Researcher: The target is ribonuclease H from an unclassified Bosea, possibly just one domain of it: MTPSLVATEPPPHREITVHFDGSCLGNPGPGGYAAILTNTLTGNRKIVKGHAKGETTNNQMELLAAIRALQAIQPGAFVTMVGDSEYVIKGITGRMQSWKAKGWRTSAGTLAKNIELWLELEEACLRPAKLEWRWQQGHAGCALNDEADRVAKSEADKSKSKMKPIM

The starting nanobody is: QVQLVESGGGLVQPGGSLRLSCAASGSISSLRSIGWYRQAPGEQRESVASMRILIPEIYADSVKGRFTISRDNAKNTVALQMNSLKPEDTAVYYCHAREFRRGRLIDYWGQGTQVTVSS

How does it sit?

Modeller: Every structure and binding outcome here is a prediction from a modelled interface, not a measurement. Numbering is sequential along each chain, not by antibody convention. The binder's CDR2 lies against target H51, K53, L64, R68 and L117. Its CDR3 covers the helical stretch from I115 to E123. Binder R32, R52 and R98 form salt bridges with target E116, E120 and E123, respectively, and framework D61 pairs with target K46.

Researcher: What do R98K and G103L do in the binder's CDR3?

Modeller: Together they are predicted to be beneficial. Lysine keeps the salt bridge to target E123, while leucine packs against target W104, which glycine only grazed. That added hydrophobic contact may explain the gain, though neither swap is isolated. This variant becomes the current lead.

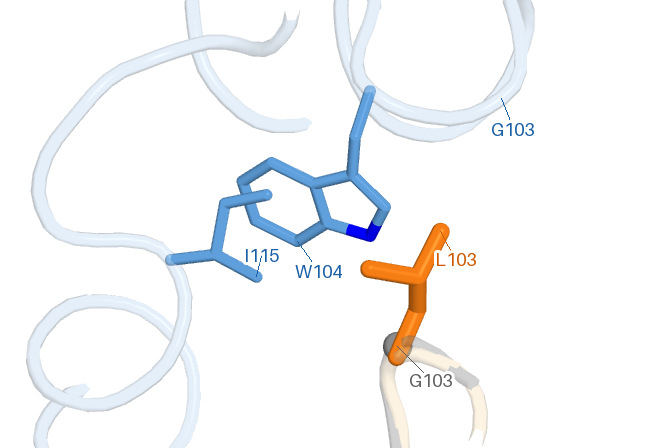
Binder G103L beside target G103, W104 and I115, with the old side chain gray, the new one orange and target residues blue. Here and below, any dashes link polar atoms that lie close in one sampled model; the description keeps to bonds found in a majority of the models.

Researcher: And R104M with D107Y, in the same loop?

Modeller: That pair is predicted to be deleterious, so the current lead stays. Binder position 104 only brushes target L119 either way. Tyrosine replaces an acid near target E123 with a hydrogen bond and packing. That looks favorable, so the contacts leave the loss unexplained.

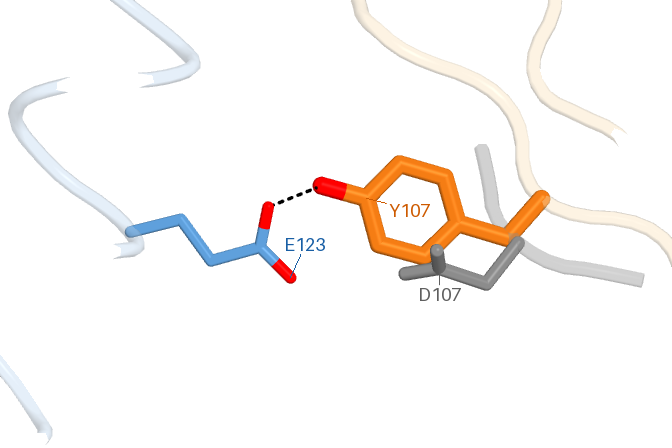
Binder D107Y with target E123.

Researcher: What about I55M in CDR2?

Modeller: The prediction is deleterious, and isoleucine stays. Methionine keeps the contact with target Y33 and adds H51, A52 and L64. However, binder R52 loses its hydrogen bond to the target K53 backbone and nears the like-charged target R68, while binder L54 leaves target L117. The longer side chain may unsettle the loop.

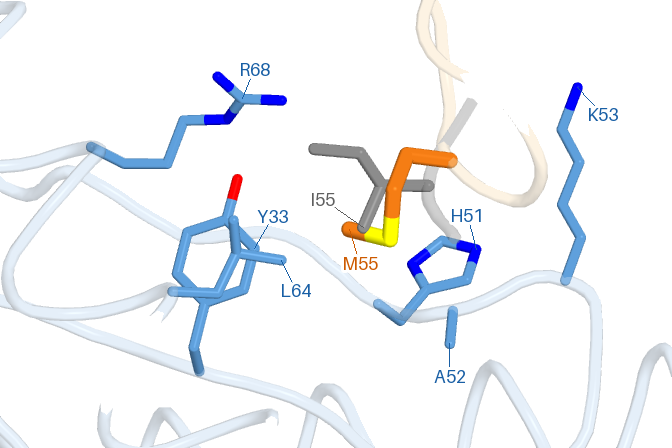
Binder I55M among target Y33, H51, A52, K53, L64 and R68.

Researcher: How does L54F in CDR2 fare with L103V in CDR3?

Modeller: They are predicted to be strongly deleterious, and neither is kept. Phenylalanine retains the backbone hydrogen bond to target K53 but loses leucine's packing on target L64 and L117. Valine still meets target W104 and adds I115, making position 54 the likelier cause.

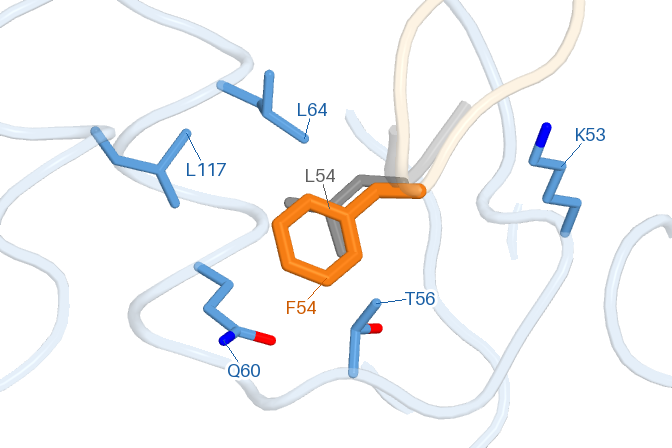
Binder L54F with target K53, T56, Q60, L64 and L117.

Researcher: Suppose the binder takes R52N and R104Q.

Modeller: The predicted effect is neutral, leaving the current lead in place. Asparagine still bonds to the target K53 backbone but gives up the salt bridge to target E120, which suggests that bridge is dispensable. Glutamine, like arginine, hardly reaches target L119.

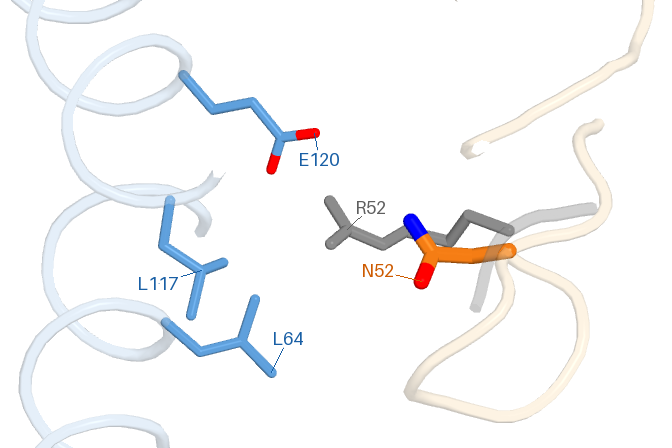
Binder R52N near target L64, L117 and E120.

Researcher: What happens with R32L in CDR1?

Modeller: This swap is predicted to be beneficial and joins the current lead. Leucine still packs against target E116, without the salt bridge, and binder L54 gains contact with target Q60. Exposed salt bridges often contribute little, and the smaller side chain may let CDR2 settle closer.

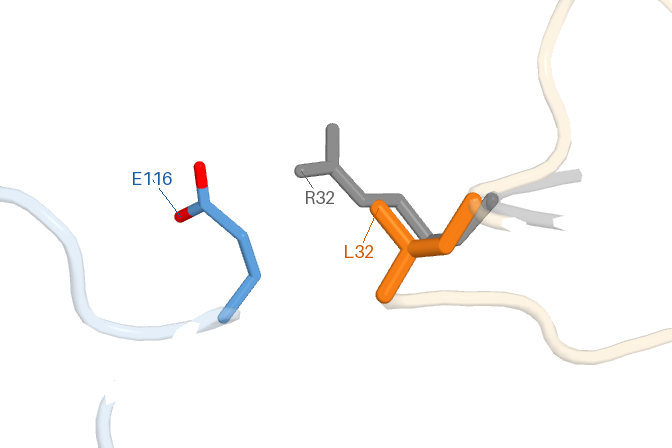
Binder R32L with target E116.

Researcher: And R52D in CDR2?

Modeller: It is predicted to be strongly deleterious and is dropped. The binder adopts a different pose, where aspartate hydrogen-bonds to target N39, T42 and N44, replacing arginine's links to target K53 and E120. An acid facing E120 plausibly repels it.

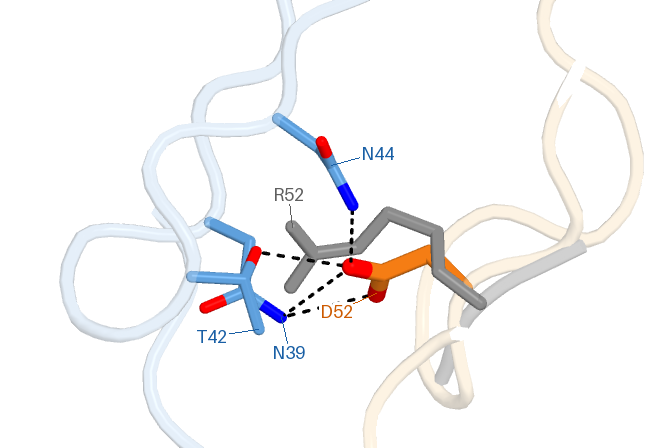
Binder R52D with target N39, T42 and N44, the old binder laid onto the new pose.

Researcher: What about R52H together with F100V in CDR3?

Modeller: This variant is predicted to be deleterious, so the current lead holds. Histidine hydrogen-bonds to target E120 but loses the salt bridge and the K53 backbone bond. The smaller valine keeps target E116 and L119 but misses I115. Binder L105 shifts from target E120 to E123, and binder L32 picks up E120. Either swap could be responsible.

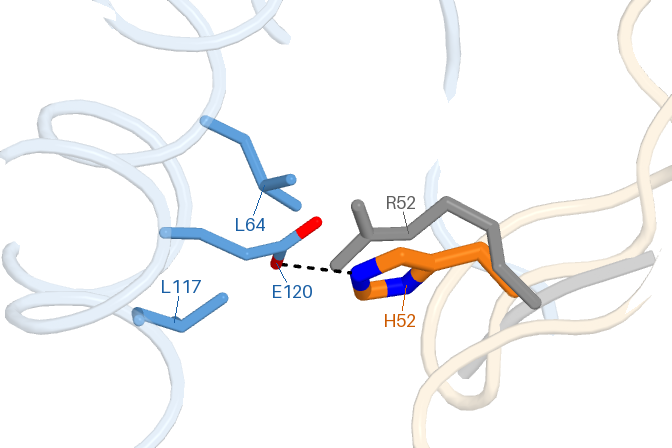
Binder R52H near target L64, L117 and E120.

Researcher: And R52H paired with its neighbor, I53K?

Modeller: That combination is predicted to be neutral and is not carried forward. Histidine again bonds to target E120. The new lysine forms a salt bridge with target E116, which isoleucine only skimmed, although binder R71 now sits near the like-charged target K53. Histidine looks tolerable in this setting.

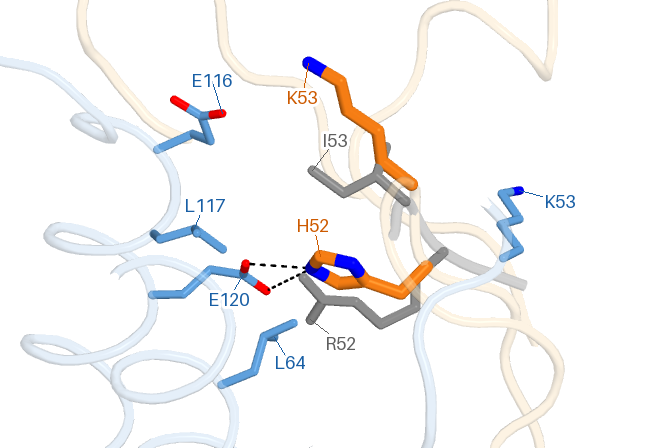
Binder R52H and I53K with target K53, L64, E116, L117 and E120.

Researcher: How about L54I in CDR2?

Modeller: The swap is predicted to be deleterious, so leucine remains. Isoleucine keeps the backbone bond to target K53 but loses packing on target Q60, L64 and L117, and binder R52 loses its own bond to K53. Since phenylalanine also loses packing here, this site seems to select for leucine's shape beyond simple hydrophobicity.

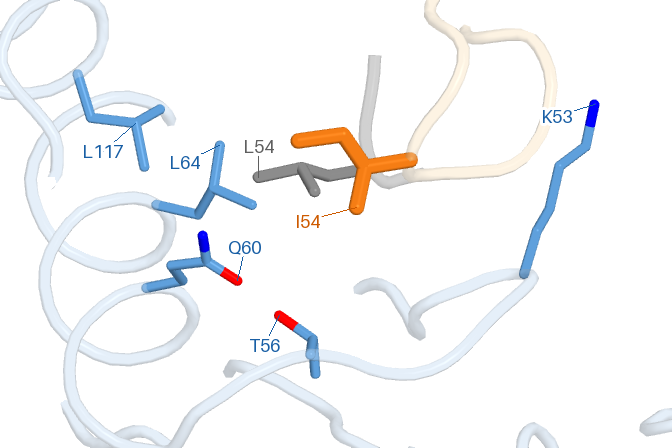
Binder L54I with target K53, T56, Q60, L64 and L117.

Researcher: What of I55F in CDR2 with L105E in CDR3?

Modeller: A strongly deleterious effect is predicted, and both are dropped. No reliable pose emerges. Isoleucine rested on target Y33, and leucine on target L119 and E120. The ring could crowd CDR2, or the glutamate could repel the acidic helix, but these possibilities cannot be separated.

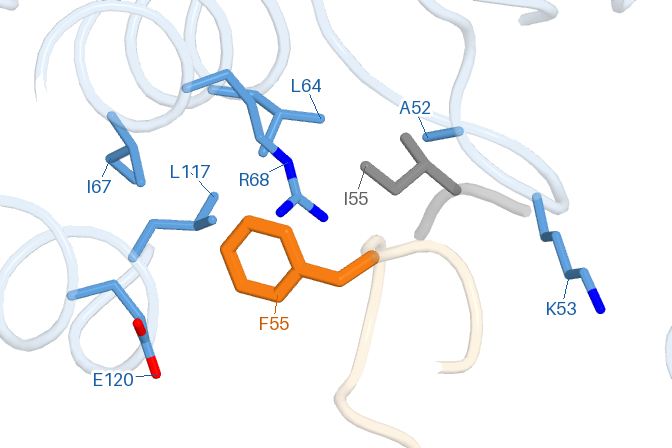
Binder I55F with target A52, K53, L64, I67, R68, L117 and E120.

Researcher: And binder I53K alone?

Modeller: Alone, it is predicted to be neutral, and the current lead is unchanged. Isoleucine grazes target K53 and E116, while lysine grazes only K53, with no salt bridge this time. The position appears peripheral.

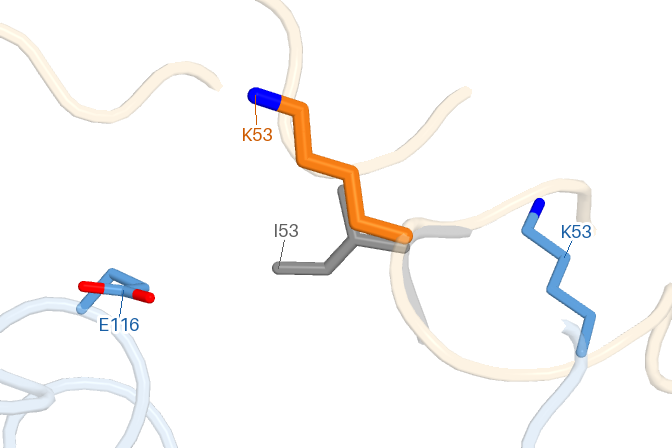
Binder I53K with target K53 and E116.

Researcher: What do I58Y in CDR2 and F100V in CDR3 do?

Modeller: They are predicted to be deleterious and are left out. Tyrosine finds no stable contact where isoleucine packed against target R68, and valine again misses target I115. Binder I55, D61 and L105 also lose target Y33, K46 and E120, respectively. Both F100V variants lose ground, which hints that the ring matters, though that swap is never isolated.

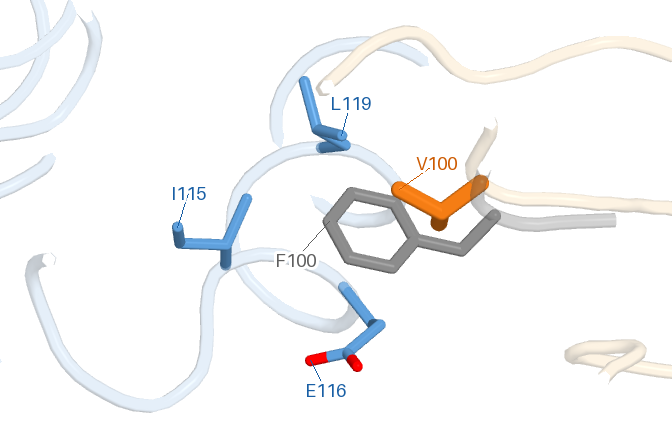
Binder F100V with target I115, E116 and L119.

Researcher: And L32F in CDR1 with L103F in CDR3?

Modeller: The two are predicted to be neutral, so both leucines stay. Binder F32 adds target E120 to its E116 contact, and binder F103 adds target L111 and I115 to W104. The rings appear to fit, but the extra contact brings no predicted gain.

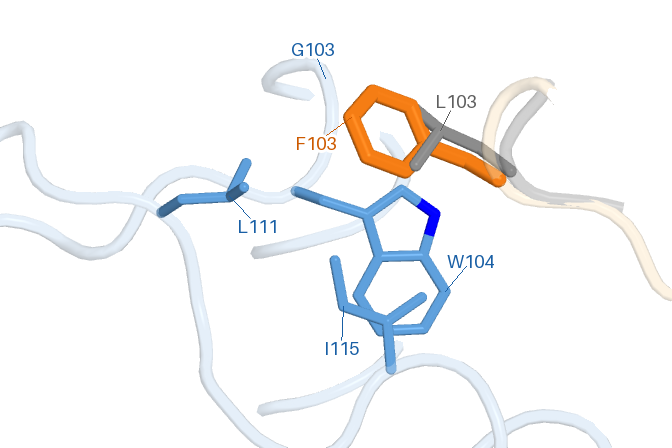
Binder L103F with target G103, W104, L111 and I115.

Researcher: How about P56I in CDR2 with L105W in CDR3?

Modeller: This pair is predicted to be strongly deleterious and is discarded. The model cannot place the binder with confidence. Proline lay against target H51 and K53 and may brace CDR2, while tryptophan may be too bulky for leucine's place on target L119 and E120. Either could account for it.

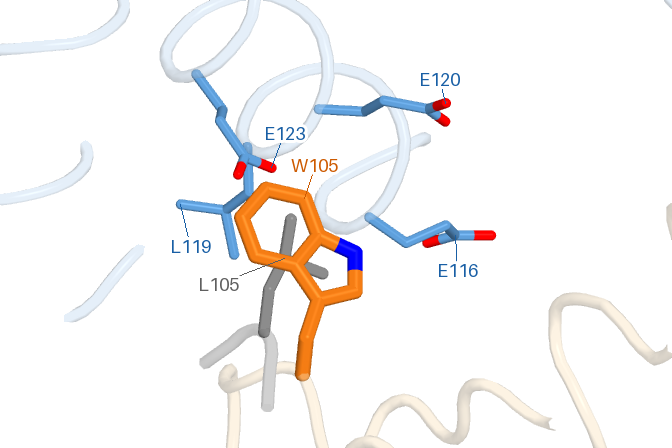
Binder L105W with target E116, L119, E120 and E123.

Researcher: Which design comes out best overall?

Modeller: The one carrying R32L, R98K and G103L, predicted to bind far better than the start and with a confidently modelled interface: QVQLVESGGGLVQPGGSLRLSCAASGSISSLLSIGWYRQAPGEQRESVASMRILIPEIYADSVKGRFTISRDNAKNTVALQMNSLKPEDTAVYYCHAKEFRRLRLIDYWGQGTQVTVSS

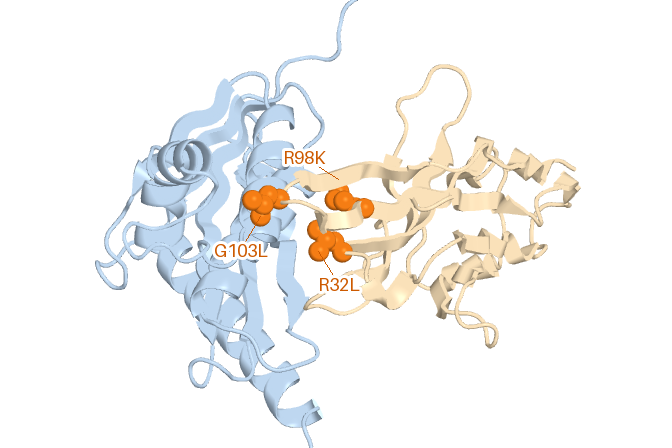
The whole final complex, with the target pale blue, the binder pale orange and side chains that differ from the start as orange spheres.

Researcher: So what does this target want from a binder?

Modeller: The predictions favor well-fitted hydrophobic side chains over extra contacts. In CDR2, they favor L54 against target Q60, L64 and L117, with its backbone bonded to target K53, and I55 on target Y33. Binder position 32 does better with leucine than arginine, and position 52 accepts arginine or, in paired swaps, a neutral hydrogen-bonding residue.

With less certainty, since these change only in pairs, they favor binder P56 on target H51 and K53, I58 on target R68, F100 and L105 along the target's I115 to E120 stretch, leucine or phenylalanine at 103 against target W104, and a positive charge at 98 facing target E123. They argue against an acid at binder 52, reshaping 54 or enlarging 55, and more tentatively against shrinking 100 or adding bulk or negative charge at 105.